Student: The target is the plasmid stabilization protein ParE from Mesorhizobium: MRHELTQPAERDIRDILRNSMQMFGPQQVRSYARIIERGLELVSEDPDRPGSIERDELAAGVRLLHLEIAARRRGGAAHCLYYMKGRLSDETIGVIVVRVLHERMEPRHRVIRALKNVARAKAGSPEIPDGDEPSSGPGSSFESS

The starting antibody Fv, with heavy (HC) and light (LC) chains each numbered sequentially, is: VH: EVQLVESGGGLVKPGGSLKLSCTASGFIGLLSVDSWVRQTPEKRLEWVAFIKVSSGSTYYPDTVKGRFTISRDNAENTLYLQMSSLKSEDTAIYYCARIYARIEAYWGLGTTLTVSS VL: DIQMTQSPSSLSASLGGRVTITCKASQDIYDDLAWYQHKPGKGPRLLIHYAKFLQPGIPSRFSGSGSGRDYSFSISNLEPEDVATYYCLQEYSGFSFGAGTKLELK

Tutor: Every structure and outcome here is a model's prediction, not a laboratory measurement.

Student: Would you keep the HC F27->S variant or drop it?

Tutor: Either way; predicted binding barely shifts, so the starting design remains our reference for comparison. In CDR-H1, F27 rests against target R34, while serine makes no lasting contact. HC S55 gains a hydrogen bond to target E10, which may offset the loss.

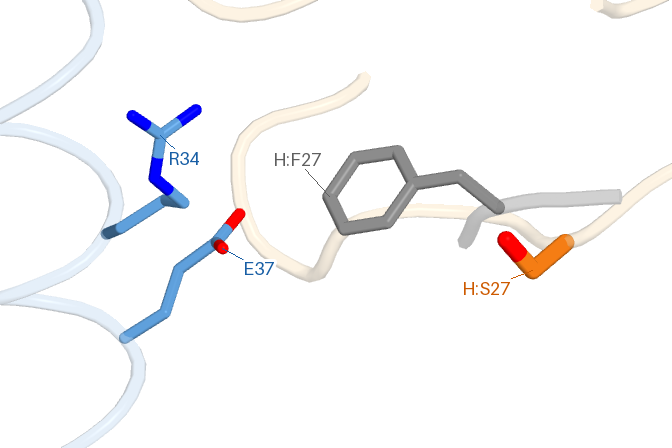
HC F27->S near target R34 and E37, with the old side chain gray, the new one orange and target residues blue. Only one of the repeated predictions is pictured each time, with dashes for its possible hydrogen bonds; a bond that most other predictions lack is treated as absent in the text.

Student: Is binding preserved with HC S54->L?

Tutor: Yes, essentially preserved in the prediction, and the reference stands. This CDR-H2 serine only grazes target H3 and L5. Leucine packs against both and reaches target L40, yet the added hydrophobic contact brings no clear benefit.

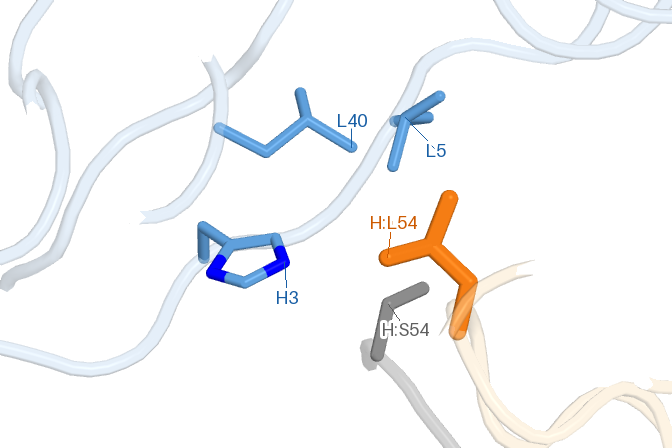
HC S54->L with target H3, L5 and L40.

Student: Does HC Y100->P make the binder stickier?

Tutor: No, it is predicted to be less sticky, so tyrosine stays. In CDR-H3, Y100 lies against target E37 and hydrogen-bonds to it. Proline loses both interactions and the pose shifts. The missing ring and hydroxyl probably matter, though proline may also constrain the loop.

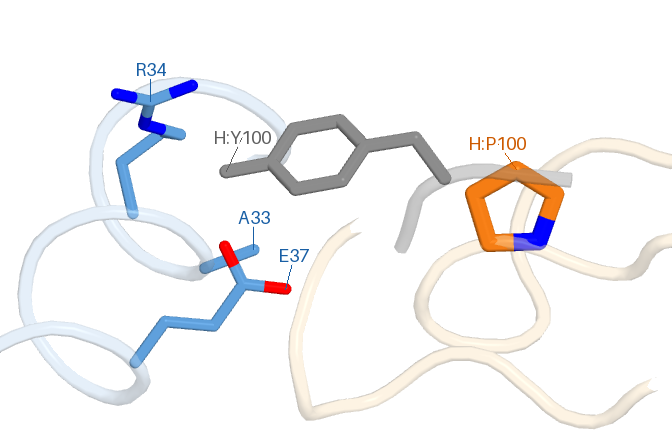
HC Y100->P with target A33, R34 and E37.

Student: Could HC Y100->S with LC D31->H give a tighter hold?

Tutor: No, the computed hold is looser, and neither is kept. In CDR-L1, histidine preserves the aspartate's hydrogen bond to target Q22. Serine has a hydroxyl but seems too short to reach target E37, and the pose moves. That loss is the likelier cause, though the histidine may contribute.

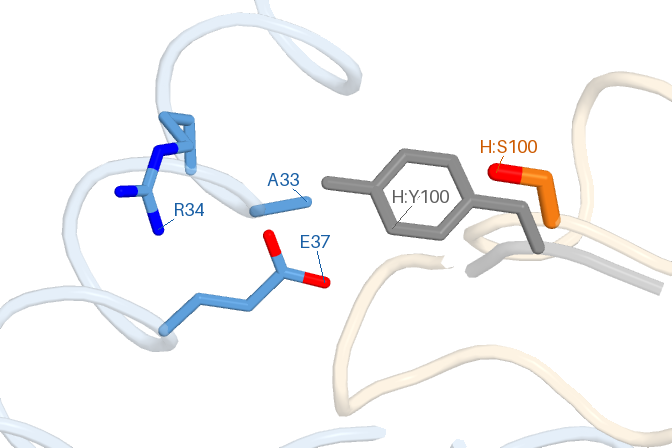
HC Y100->S with target A33, R34 and E37.

Student: In what direction, if any, would HC L30->D with LC Y92->P move binding?

Tutor: Sharply downward in the prediction, so both are discarded. HC L30 packs against target E37 and E41 and makes a backbone hydrogen bond to E37; LC Y92, in CDR-L3, makes one to target R14. The variant cannot be placed reliably, so its contacts are unknown. Aspartate could repel the two glutamates, and proline could distort its loop.

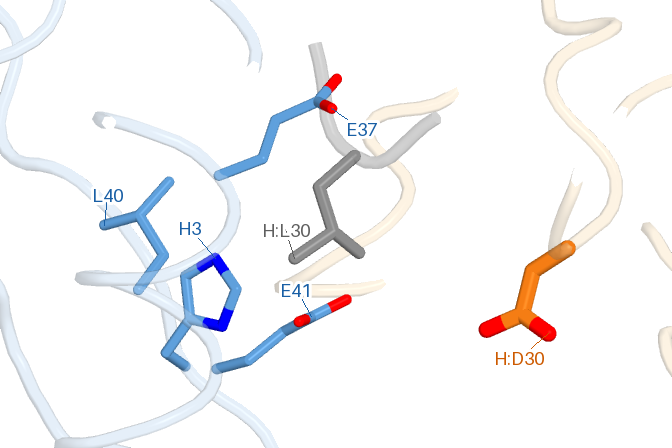
HC L30->D, overlaid on the earlier pose, with target H3, E37, L40 and E41.

Student: Would you keep HC R102->Q with LC F53->M?

Tutor: Drop it; predicted binding suffers badly. HC R102 in CDR-H3 lies against target R14, and LC F53 in CDR-L2 against target M21. Again no trustworthy pose emerges. Shortening the arginine or losing the flat ring might spoil that packing, but the effects cannot be separated.

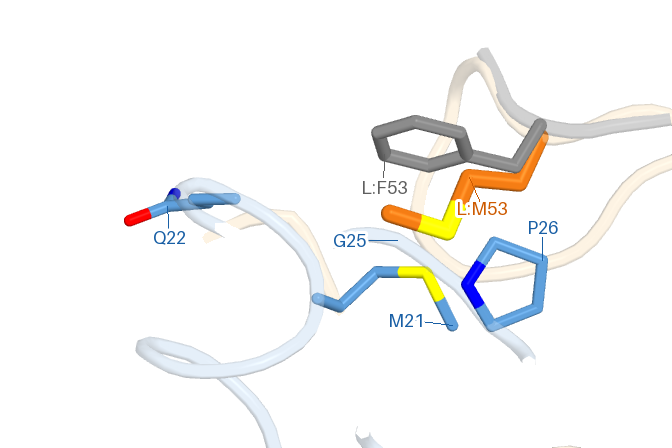
LC F53->M, superimposed on the earlier pose, with target M21, Q22, G25 and P26.

Student: Is binding preserved with HC G29->R and LC F53->T?

Tutor: No, the model has it reduced, and the reference is unchanged. In CDR-H1, glycine hardly meets target E37, whereas arginine makes a backbone hydrogen bond to it. Threonine gives up the ring's contact with target M21 and only brushes Q22. The binder adopts a different pose, so lost hydrophobic packing is just one possible cause.

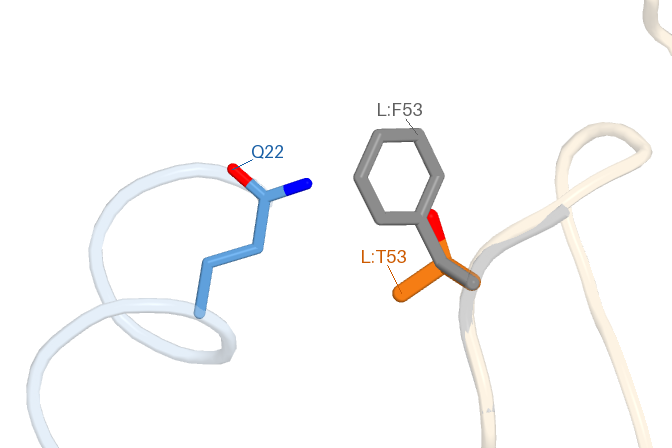
LC F53->T near target Q22, with the old binder overlaid on the new pose.

Student: Does HC L30->Y with LC Y30->T make it stickier?

Tutor: No, less sticky by prediction, so we leave both out. The HC tyrosine retains the backbone bond to target E37 and contact with E41, trading packing on E37 for H3 and L40. In CDR-L1, threonine hydrogen-bonds to target R18, which the old tyrosine scarcely reached. HC Y100 also gains target A33. These contacts don't explain the decline.

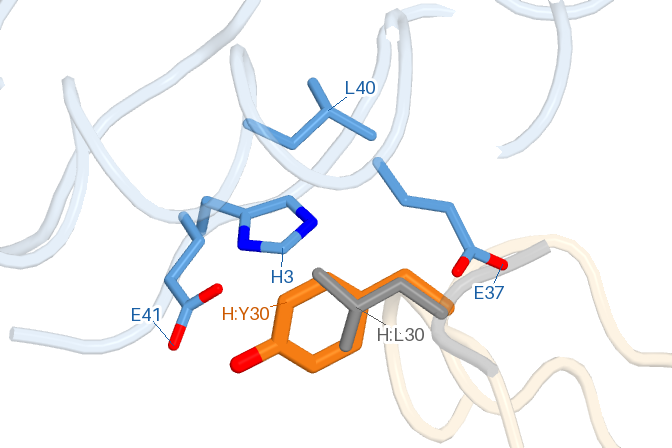
HC L30->Y with target H3, E37, L40 and E41.

Student: Could HC L31->M with LC D31->F tighten the hold?

Tutor: No, a looser hold is expected, and the reference stays. HC L31 packs against target I13, A33 and E37. Methionine swaps I13 for I36 and keeps the backbone bond to E37. The LC phenylalanine touches target Q22 but cannot hydrogen-bond through its side chain, and HC K52 loses its packing against target E10. Any of these losses could matter.

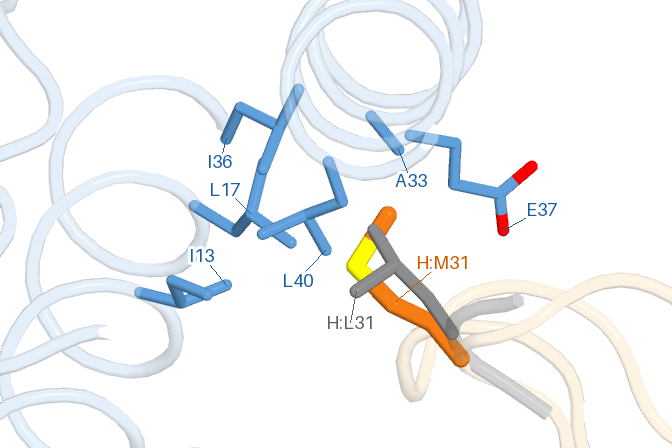
HC L31->M with target I13, L17, A33, I36, E37 and L40.

Student: Which way, if any, would HC S54->N with LC Y30->R move binding?

Tutor: Upward in the prediction, making this variant the reference. Both old residues were at the fringe of the interface. Asparagine now packs against target H3, arginine makes a backbone hydrogen bond to target R18, and the pose adjusts. Two arginines offer no charge attraction, so a better fit is more plausible, though neither replacement can claim it alone.

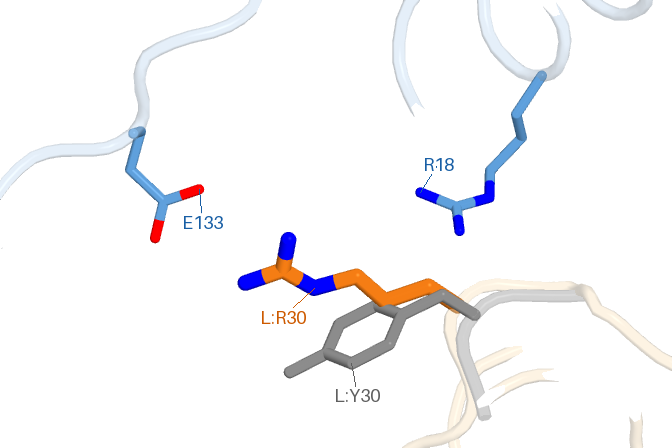
LC Y30->R with target R18 and E133.

Student: Keep or drop LC Y92->E with LC G94->L?

Tutor: Either way; computed binding is about the same, so neither is adopted. In the current reference, LC Y92 only skims target R14. Glutamate forms a salt bridge and a backbone hydrogen bond with it, while LC position 94 stays out of steady contact. LC R30 gains a salt bridge to target D15 but also approaches the positive R14, so attraction and repulsion may cancel.

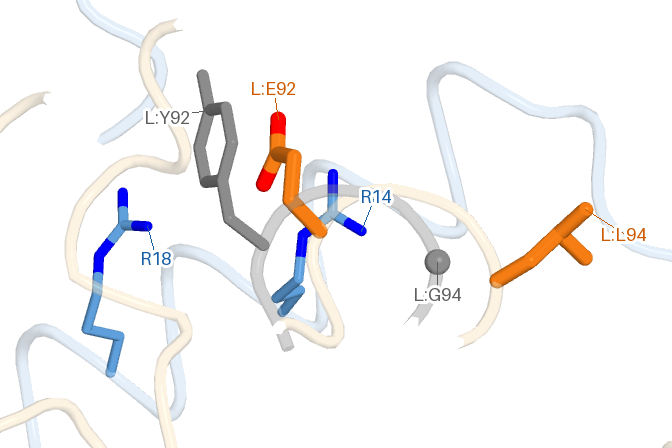
LC Y92->E and LC G94->L with target R14 and R18.

Student: Is binding preserved with HC A101->V and LC Y92->E?

Tutor: Preserved and improved, the model predicts, and this becomes the reference. In CDR-H3, valine packs against target L17 and A33, which alanine hardly reached. Glutamate makes the backbone bond to target R14 and now forms salt bridges with both R14 and R18. As the pose shifts, HC Y100 gains packing and a hydrogen bond with target R34, LC F53 leaves target Q22, and LC R30 again nears R14.

Hydrophobic filling and complementary charge both make sense here. The glutamate's earlier neutral result hints that valine matters, but neither appears alone.

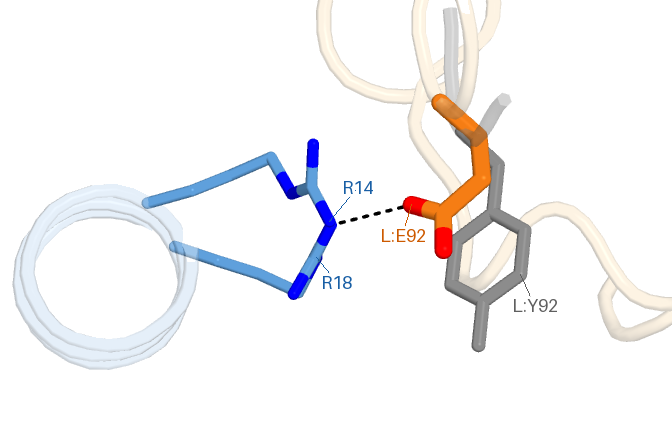
LC Y92->E with target R14 and R18.

Student: Does LC Y50->H make the binder stickier?

Tutor: Yes, it is predicted to be stickier, and it becomes the reference. Both rings pack against target M21 from CDR-L2. The gains appear elsewhere as the pose moves: HC L31 reaches target I36, and HC N54 reaches target L5. The smaller ring may let the whole binder settle more snugly.

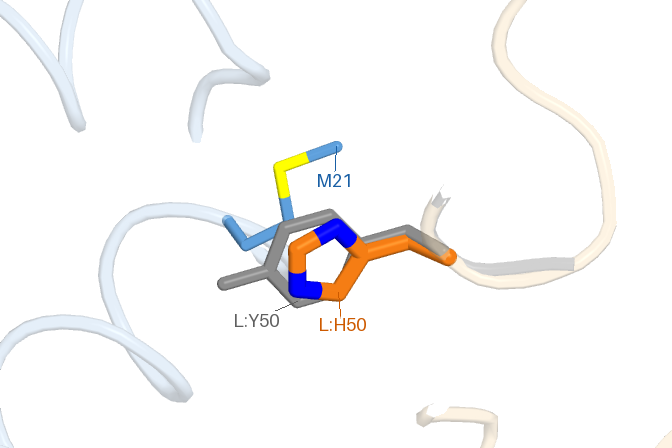
LC Y50->H near target M21, with the old binder superimposed on the new pose.

Student: Could HC Y100->N with LC G94->N give a tighter hold?

Tutor: No, the modelled hold loosens, so neither carries forward. HC Y100 packs against target A33 and E37 and hydrogen-bonds to E37, which asparagine barely reaches. The pose shifts and HC F27 loses target R34. LC position 94 still makes no stable contact. As with proline and serine, losing the tyrosine's reach is the likely problem.

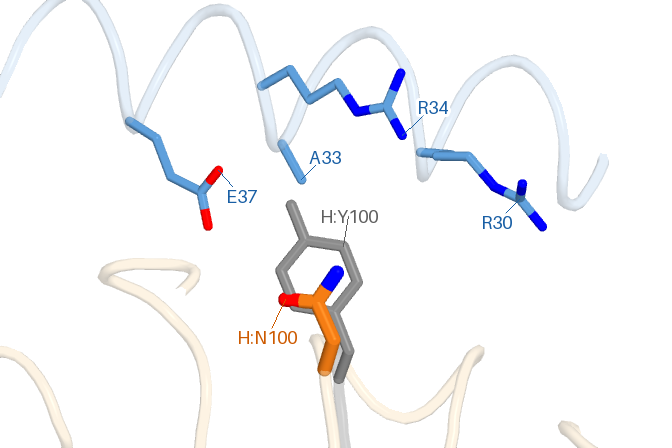
HC Y100->N with target R30, A33, R34 and E37.

Student: In what direction would HC V101->Y move binding, if at all?

Tutor: Steeply downward, by prediction, so valine stays. It fits among target L17, V29 and A33. Tyrosine keeps L17 but otherwise contacts target I13 and R14, while the pose shifts and HC L31 loses target A33. The ring seems too large for this hydrophobic patch.

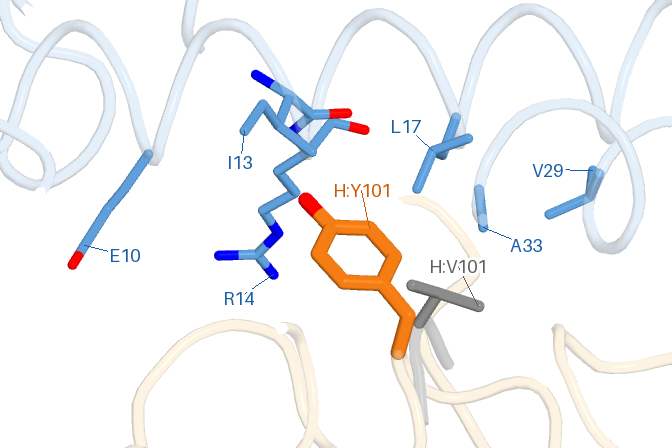
HC V101->Y with target E10, I13, R14, L17, V29 and A33.

Student: Would you keep HC L30->Y with LC R30->Q?

Tutor: Drop it; predicted binding suffers. Tyrosine keeps leucine's contacts with target E37 and adds H3 and E41. Glutamine still packs against and hydrogen-bonds to target R18, without arginine's positive charge near R14 and R18. The pose shifts, but the contacts offer no clear explanation. Both variants with this tyrosine decline, which makes it suspect, though both also alter LC position 30.

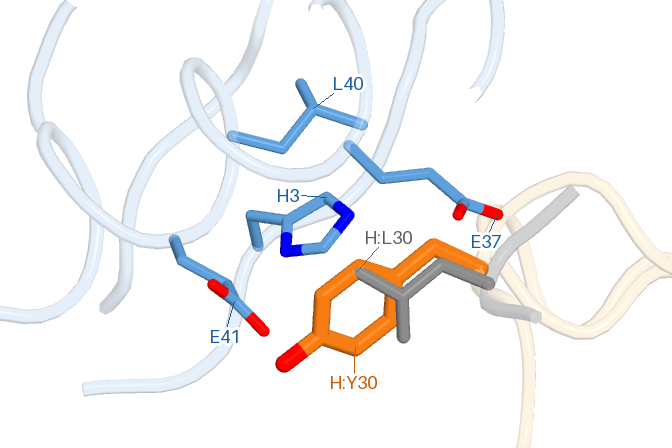
HC L30->Y with target H3, E37 and E41, alongside L40.

Student: Is binding preserved with HC Y59->S?

Tutor: Yes, essentially preserved in the model, and the reference stands. This CDR-H2 tyrosine touches F142 in a loop near the target's end. Serine loses that contact and the pose moves, suggesting the aromatic pairing adds little.

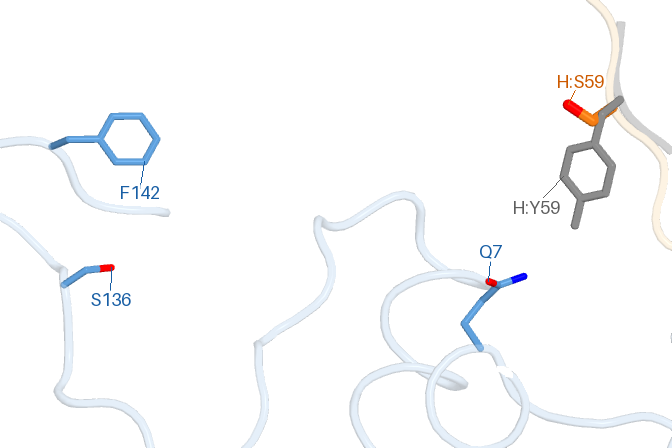
HC Y59->S with target Q7, S136 and F142.

Student: Which design comes out best overall?

Tutor: The one carrying HC S54->N, HC A101->V, LC Y30->R, LC Y50->H and LC Y92->E. It is predicted to bind far better than the start, with a confidently modelled interface.

Its sequence is: VH: EVQLVESGGGLVKPGGSLKLSCTASGFIGLLSVDSWVRQTPEKRLEWVAFIKVNSGSTYYPDTVKGRFTISRDNAENTLYLQMSSLKSEDTAIYYCARIYVRIEAYWGLGTTLTVSS VL: DIQMTQSPSSLSASLGGRVTITCKASQDIRDDLAWYQHKPGKGPRLLIHHAKFLQPGIPSRFSGSGSGRDYSFSISNLEPEDVATYYCLQEESGFSFGAGTKLELK

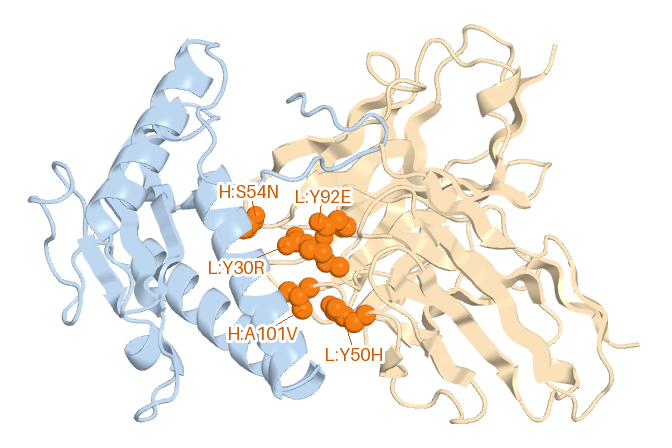
The final complex, with the target pale blue, the binder pale orange and side chains that differ from the start as orange spheres.

Student: What does this target want from a binder?

Tutor: The predictions favor close packing along its helices. Around target E37, that means leucines at HC 30 and 31, both making backbone hydrogen bonds, and tyrosine at HC 100. Target L17, V29 and A33 suit a compact hydrophobic residue such as valine at HC 101. Target M21 suits rings, with histidine preferred over tyrosine at LC 50 and phenylalanine retained at LC 53.

Complementary charges surround this core: LC D32 and E92 face target R14 and R18, HC E104 meets target R30, and HC K52 meets target E10. Yet the favored design also keeps LC R30 and HC R102 beside target arginines, so charge alone is a poor guide. HC 27, 54 and 59 appear more tolerant.

The predictions argue against short side chains at HC 100 and a bulky ring at HC 101. More tentatively, since the evidence comes from paired replacements, they discourage aspartate or tyrosine at HC 30, proline at LC 92 and removing the ring at LC 53.